User: The target is GDP-mannose pyrophosphatase from a Verrucomicrobiota bacterium.

Target sequence: MQEDNWQTASSERHFANAHLEVVTDHVQTPSRSQPCTWTIVHRKAVVIVAPMTRDGKIVLIRQERIPIRQSIWEMPSGQIDFVAGGADLGYPSETIEQVALSELREEAGYQLAKDGELIPLGHYFSSPGFTDERGYFFLARPVVPCPNHVRNESESILDCRPFTISEIHRMIAENEIRDGNTLGICARLAARGFISFQSPYF

Starting minibinder: GLTRPELEERLRALIAEYLAVYKQQKAAIEAEEARLASGEAKDVTRVRQLQREHSAFRLRMLREMRELRWQIRNAQ

The two are predicted to dock like this:
């Protein structure tokens, strides 16, 4: 992406820790006649993995989420520690795939079967009005339980099990799935023809 | 301070170090999980220690990378 003329005149840092940085930029954009002031949260890029079993179920995890003070059902996901959300620093896609498989194993206790494949499904921006966080979507199929996995107690995973596509459809429709990453990858899977949602009852 | 190219080289080196250590630590955790499954290890103590070491390493490296990226954005 090289034809857009973005120019940052100044940047003020308000906060930073290991996980996020809050800045205010003064920016000339391609389409605006005057520079804008915009407060931005810089985040790391993330991977989101849909783990599909041989019989076509998708493994979800139930994760405790401090910012919302709730536990919700999600696809396994994890931060790519070395990739800024908004910037591509020129690293191989193989490295992102390695992170995706590691997060699948660690959070869900599943791994690719010997005949399995990891299929990239593109990416998305989780909330581009205030953050540069980018999520990379992957389908892993078929997956099997990892026989030796020891769950890390520092992880906030409360439950993990496979769901049928019909169950996931109902959970989305009935507001039981409320994670943006999970809704986003489900939309991508359906649009790409890997799953099909049908209206079960009206 | 350092120039933008020098900072970028340093960031690249830090990421390379991170990736090398990350792979080593994941392999060690998986090896200890296998020892536990086979009965060679008696309990999860070693796996937990390796997991904590990995978490501490990640946190330190995340802080270092964050600071370098800020310096790069502010370099001339």
């Amino acid at each position: 992406m090289q034809e857009d003329n973005w120019q940052t005149a100044s940047s003020e840092r308000h906060f930073a820790n290991a996980h996020l940085e809050v800045v205010t930029d003064h920016v000339q954009t391609p389409s605006r006649s005057q520079p804008c002031t915009w407060t931005i949260v810089h985040r790391k890029a993330v991977v989101i993995v849909a783990p599909m079993t041989r019989d076509g179920k998708i493994v979800l995890i139930r994760q405790e989420r401090i910012p919302i003070r709730q536990s919700i059902w999600e696809m396994p996901s994890g931060q790519i520690d070395f990739v800024a959300g908004g910037a591509d620093l020129g690293y191989p896609s193989e490295t992102i795939e390695q992170v995706a498989l590691s997060e699948l194993r660690e959070e869900a206790g599943y791994q690719l079967a010997k005949d399995g494949e990891l299929i990239p499904l593109g990416h998305y921006f989780s909330s581009p009005g205030f953050t540069d966080e980018r999520g990379y979507f992957f389908l892993a199929r078929p997956v099997v339980p990892c026989p030796n996995h020891v769950r890390n107690e520092s992880e906030s995973i409360l439950d993990c099990r496979p769901f049928t596509i019909s169950e996931i459809h109902r959970m989305i429709a009935e507001n039981e799935i409320r994670d943006g990453n999970t809704l986003g990858i489900c939309a991508r899977l359906a649009a790409r023809g890997f799953i099909s949602f049908q209206s079960p009852y009206f | 301070g350092l120039t933008r190219p020098e900072l970028e080289e340093r960031l690249r080196a830090l990421i390379a170090e991170y990736l090398a250590v990350y792979k080593q630590q994941k392999a060690a955790i998986e090896a200890e999980e296998a020892r536990l499954a086979s009965g060679e290890a008696k309990d999860v103590t070693r796996v937990r220690q390796l997991q904590r070491e990995h978490s501490a390493f990640r946190l330190r490296m995340l802080r270092e990378m964050r600071e370098l990226r800020w310096q790069i954005r502010n370099a001339q």

Expert: Every structure and binding effect discussed here is computed rather than measured.

User: With the starting binder as the reference, how do leucine 11 to valine and glutamate 30 to aspartate change predicted binding?

Expert: They erode it, so the reference stays. On the binder's first helix, Glu30 rests against target Arg105, which the shorter aspartate hardly reaches. Val11 finds target Leu89, but binder Leu19 and Tyr22 lose their contacts. Either substitution could be responsible.

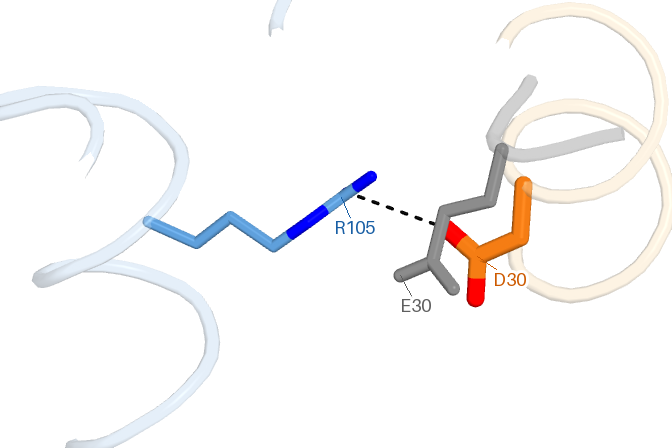
Glutamate 30 to aspartate beside target Arg105, with the old side chain gray, the new one orange and target residues blue. In every panel, a dashed line is a polar contact in that particular model; the discussion ignores those that don't recur across predictions.

User: Claim: a candidate with arginine 63 to aspartate and methionine 65 to phenylalanine binds about as well as the reference. True or false?

Expert: False; it is predicted to bind better and becomes the reference. Both positions are on the second helix. Asp63 keeps arginine's contact with target Ala18 and adds a hydrogen bond to its backbone. Phe65, like methionine, lies against target Asp81 and Phe82, where a rigid ring may fit more snugly. Neither substitution can be credited alone.

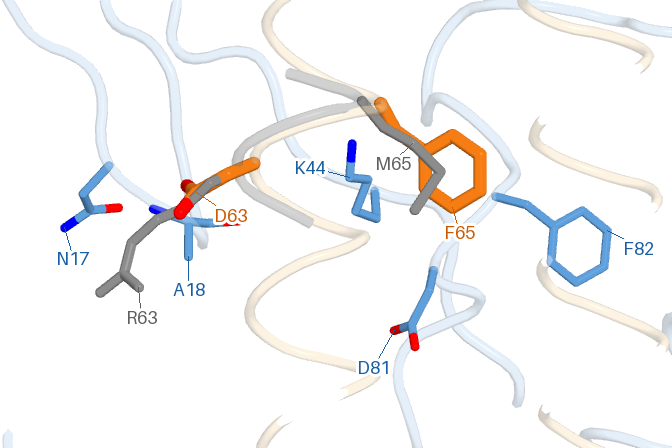
Methionine 65 to phenylalanine and arginine 63 to aspartate, with target Ala18, Asp81 and Phe82.

User: What would you expect from leucine 19 to histidine with arginine 58 to aspartate?

Expert: Much weaker predicted binding. His19 hydrogen-bonds to target Thr95 and Gln98 but gives up leucine's packing on target Phe82. Arg58 forms salt bridges with target Asp81 and Glu103, whereas Asp58 puts a negative charge beside Asp81, a likely source of repulsion.

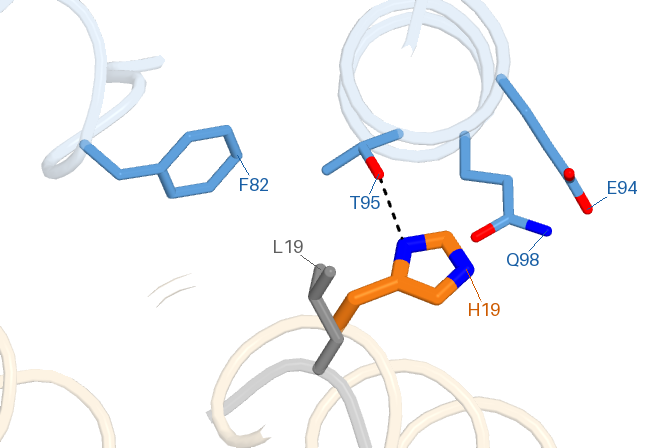
Leucine 19 to histidine among target Phe82, Thr95 and Gln98.

User: Explain briefly how tyrosine 22 to arginine and tryptophan 70 to glutamine affect binding.

Expert: They leave predicted binding about as it is, and neither is adopted here. Arg22 keeps tyrosine's hydrogen bond to target Ser102 without the packing. Near the end of the second helix, Gln70 trades tryptophan's contact with target Ser11 and Arg13 for a hydrogen bond to Arg13.

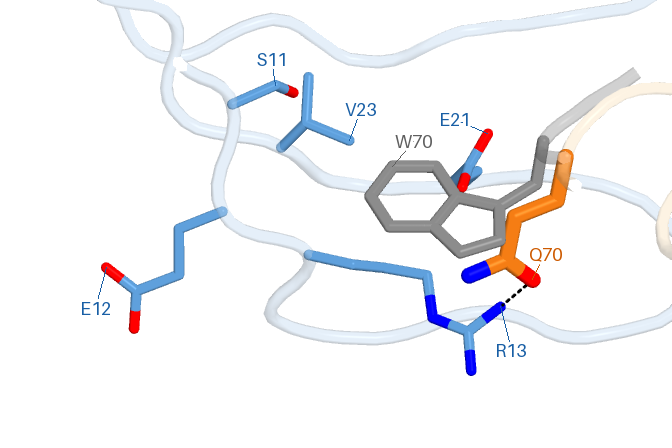
Tryptophan 70 to glutamine near target Ser11 and Arg13.

User: True or false: tyrosine 22 to arginine, now with asparagine 74 to glutamine, roughly matches the reference.

Expert: False; modelled binding improves, and both substitutions carry forward. The contacts do not explain why. Arg22 only grazes target Gln98, Val99 and Ser102, while Gln74 brushes target Ser11 where asparagine has no stable contact. Since the previous candidate also has Arg22, the difference between them lies in keeping Trp70, adding Gln74, or both.

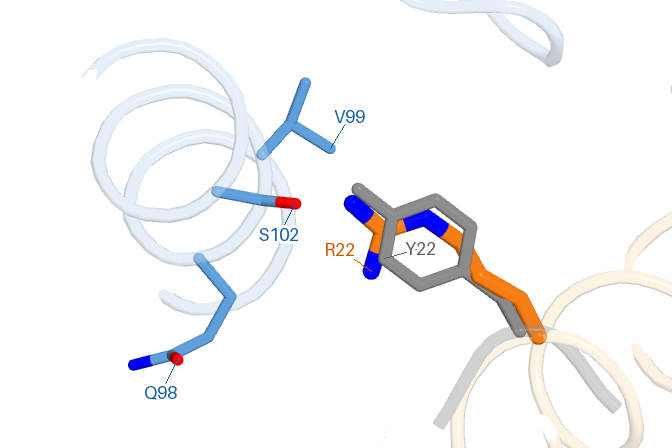
Tyrosine 22 to arginine beside target Gln98, Val99 and Ser102.

User: What, if anything, should arginine 12 to isoleucine and leucine 62 to tryptophan do to binding?

Expert: Probably weaken it, according to the predictions. Position 12 makes no lasting target contact either way. Leu62, midway along the second helix, touches target Ala18 and Asp81. Tryptophan hydrogen-bonds to the Ala18 backbone and reaches target Lys44 but leaves Asp81, so it may be too bulky for this space.

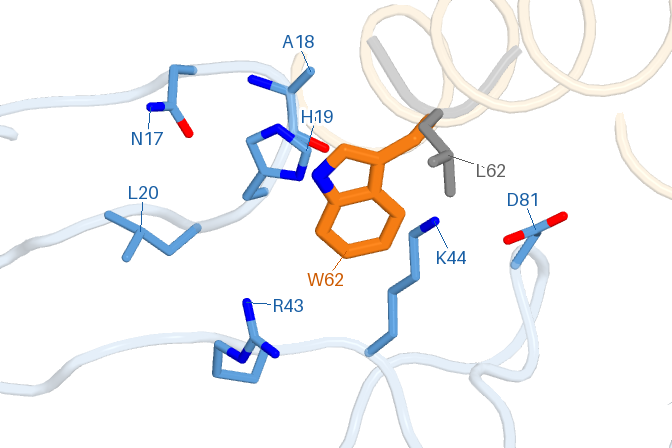
Leucine 62 to tryptophan among target Ala18, Lys44 and Asp81.

User: How does binding change with glutamine 51 to valine and arginine 58 to histidine?

Expert: It drops sharply in the predictions, and the complex is too uncertain to read new contacts from. In the reference, Gln51 hydrogen-bonds to the backbone of target Val150, which a valine side chain cannot do. Histidine, shorter and mostly neutral, is probably a poor replacement for Arg58's salt bridge to target Asp81.

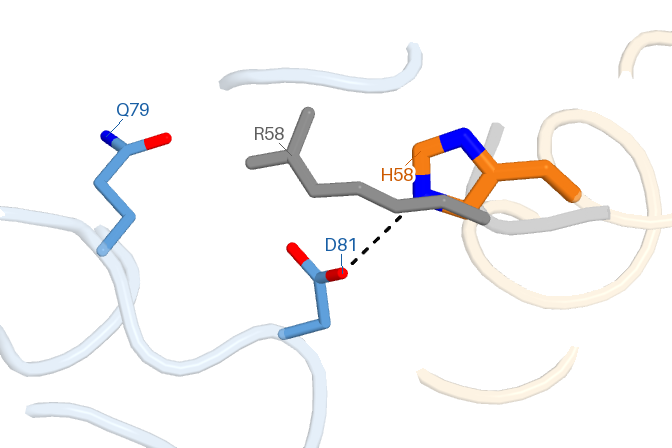
Arginine 58 to histidine with target Gln79 and Asp81.

User: Claim: isoleucine 15 to tyrosine with leucine 62 to phenylalanine makes little difference. Is that so?

Expert: No, predicted binding is worse. Tyr15 preserves isoleucine's packing on target Phe82 and Tyr91 and adds a hydrogen bond to target Thr95, but nearby binder Leu19 loses its contacts. Phe62 keeps target Ala18 and trades Asp81 for His19 and Lys44. Like tryptophan, it may crowd this site, though Tyr15 could share the blame.

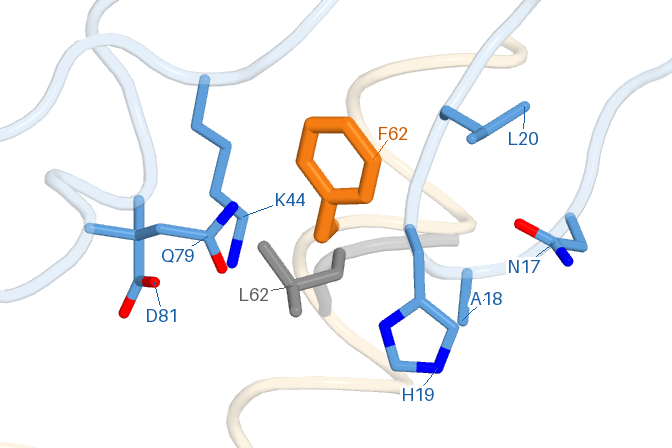
Leucine 62 to phenylalanine near target Ala18, His19, Lys44 and Asp81.

User: What do you expect of lysine 26 to glutamine plus tryptophan 70 to alanine?

Expert: The computed binding weakens. Gln26 retains the hydrogen bond to target Ser102 but, being uncharged, loses the salt bridge to target Glu106. Trp70 covers target Ser11, Arg13 and Val23, while alanine scarcely reaches Arg13. Both losses plausibly matter.

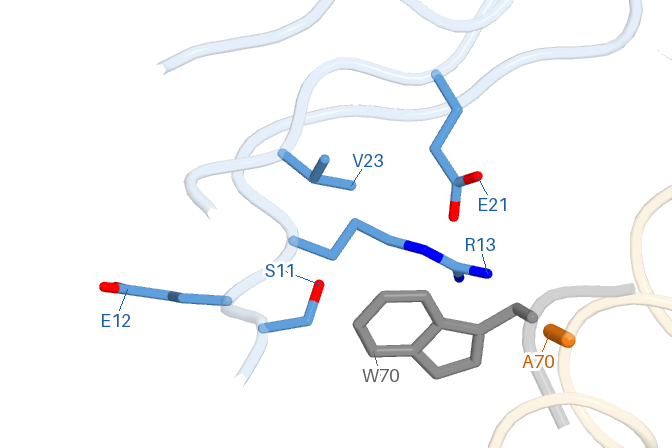
Tryptophan 70 to alanine by target Ser11, Arg13 and Val23.

User: Describe the effect of arginine 58 to phenylalanine and phenylalanine 65 to glutamine.

Expert: They erode predicted binding severely. Phe58 still leans on target Asp81 but cannot pair with its charge. Gln65 hydrogen-bonds to the Asp81 backbone in place of the ring's packing on Asp81 and Phe82. The target loop holding these residues seems to favor a positive charge at 58 and a broad nonpolar side chain at 65.

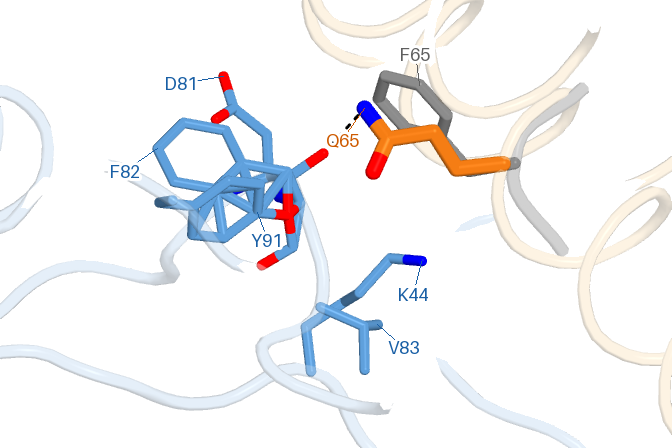
Phenylalanine 65 to glutamine beside target Asp81 and Phe82.

User: True or false: arginine 52 to lysine with phenylalanine 65 to isoleucine binds about like the reference.

Expert: False; it is predicted to bind far worse. Lys52 keeps the charge but not arginine's salt bridge to target Glu153. Ile65 touches target Phe82 but no longer Asp81, and binder Arg58 also stops packing on Asp81. Shape may matter at 65 as well as hydrophobicity, although the lost salt bridge could contribute.

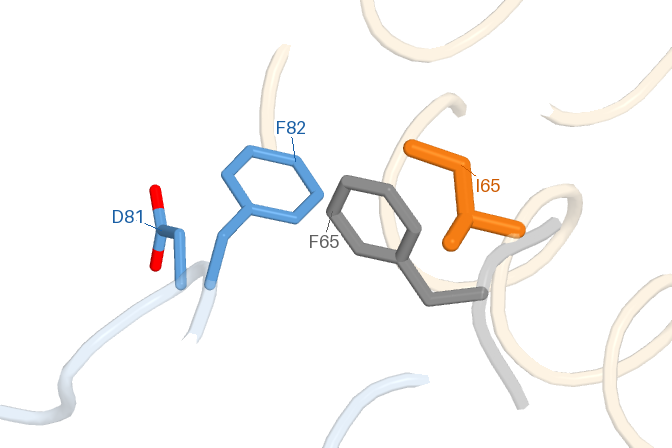
Phenylalanine 65 to isoleucine with target Asp81 and Phe82.

User: What would glutamate 33 to asparagine and phenylalanine 65 to arginine likely do?

Expert: Weaken modelled binding greatly. Glu33, late in the first helix, forms a salt bridge with target Arg105, lies along the loop from Asn148 to Val150, and hydrogen-bonds to the Val150 backbone. The shorter, neutral asparagine only skims that loop. Arg65 keeps target Phe82 and pairs with target Asp88 but loses Asp81.

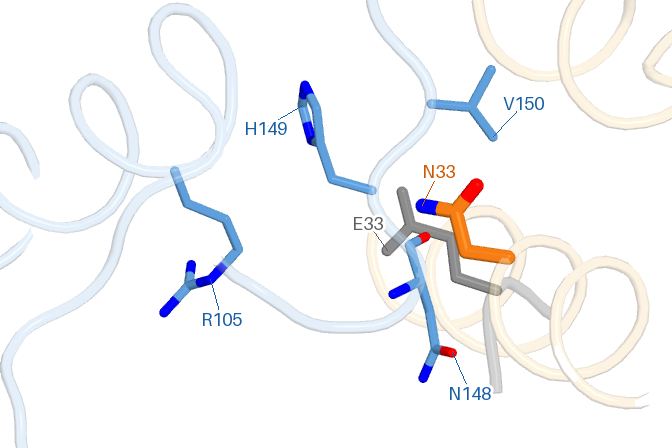
Glutamate 33 to asparagine near target Arg105, Asn148, His149 and Val150.

User: How do glutamate 33 to leucine and tryptophan 70 to arginine alter binding?

Expert: They cut predicted binding heavily. Leu33 keeps only packing on target Val150, and binder Val47, Arg48 and Gln51 lose contacts along the same loop, suggesting that Glu33 helps anchor this end. Arg70 replaces tryptophan's packing with a positive charge beside target Arg13, which probably adds to the cost.

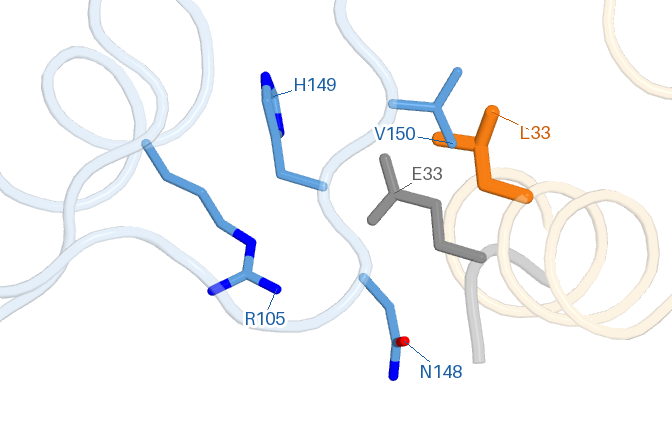
Glutamate 33 to leucine with target Arg105, His149 and Val150.

User: Claim: leucine 62 to glycine with aspartate 63 to threonine is about level with the reference. True or false?

Expert: False; it is predicted to bind better and is the new reference. Both residues now make only glancing contact with target Ala18, and position 62 leaves target Asp81. Meanwhile, binder Leu59 regains Ala18, and binder Arg66 moves away from the like charge of target Arg13 and hydrogen-bonds to the His19 backbone. Less bulk may let the helix settle, which fits the results with large rings at 62, but Thr63's share is unknown.

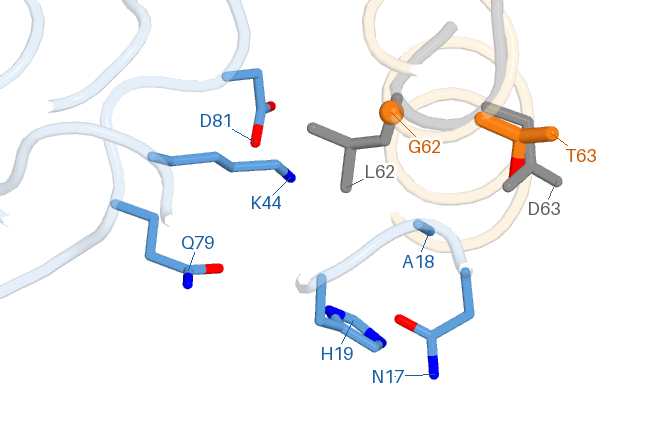
Leucine 62 to glycine and aspartate 63 to threonine near target Ala18, Lys44 and Asp81.

User: What should I expect from leucine 36 to phenylalanine and arginine 73 to aspartate, if anything?

Expert: Probably nothing; predicted binding is about the same, so the reference stays. Either residue at 36 just brushes target Val150. Asp73 loses arginine's salt bridge to target Glu21, so that pair may be dispensable, or offset by new packing from binder Ala37 and Val44.

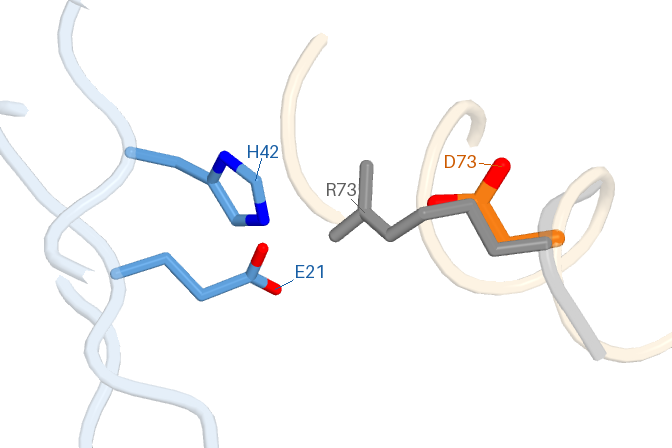
Arginine 73 to aspartate near target Glu21 and His42.

User: How is binding affected by arginine 22 to phenylalanine and tryptophan 70 to glutamate?

Expert: It is predicted to fall. Phe22 rests on target Ser102 but lacks the hydrogen bond to it and the Val99 contact that Arg22 makes in this reference. Glu70 exchanges tryptophan's packing for a salt bridge with target Arg13, yet sits near the negative target Glu21, and binder Glu67 loses its own bridge to Arg13. The new charge pair may therefore add little.

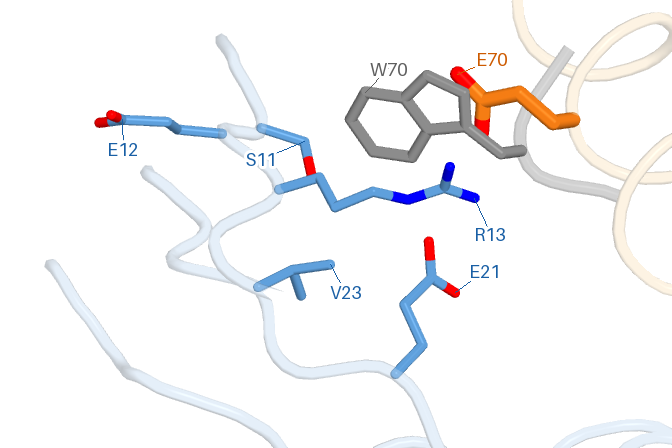
Tryptophan 70 to glutamate with target Ser11, Arg13 and Glu21.

User: Which design is best overall?

Expert: The current reference, which is predicted to bind far better than the start, with a confidently modelled interface. It carries tyrosine 22 to arginine, leucine 62 to glycine, arginine 63 to threonine (by way of aspartate), methionine 65 to phenylalanine and asparagine 74 to glutamine.

Final sequence: GLTRPELEERLRALIAEYLAVRKQQKAAIEAEEARLASGEAKDVTRVRQLQREHSAFRLRMGTEFRELRWQIRQAQ

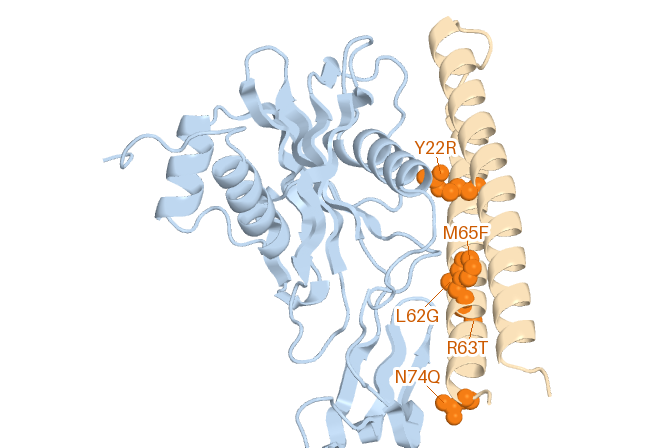
The whole final complex, with the target pale blue, the binder pale orange and side chains that differ from the start as orange spheres.

User: What does this target want from a binder?

Expert: Substitutions come in pairs, so single positions are judged by inference. Around target Asp81 and Phe82, the predictions favor a positive arginine at binder position 58 and phenylalanine at 65, supported by packing from Ile15, Tyr18 and Leu19. At target Arg105 and the Val150 loop, they favor the long, acidic Glu33, with Gln51 hydrogen-bonding to the target backbone and Arg48 pairing with target Glu153.

The best design also keeps Lys26 opposite target Glu106, has Arg22 hydrogen-bonded to target Ser102, and lays Trp70 over target Ser11 and Arg13. Near target Ala18, it has little bulk, with glycine at 62 and threonine at 63.

The predictions argue against large rings at 62, alanine or a charged residue at 70, and above all losing the charge at 33 or 58 or the phenylalanine at 65.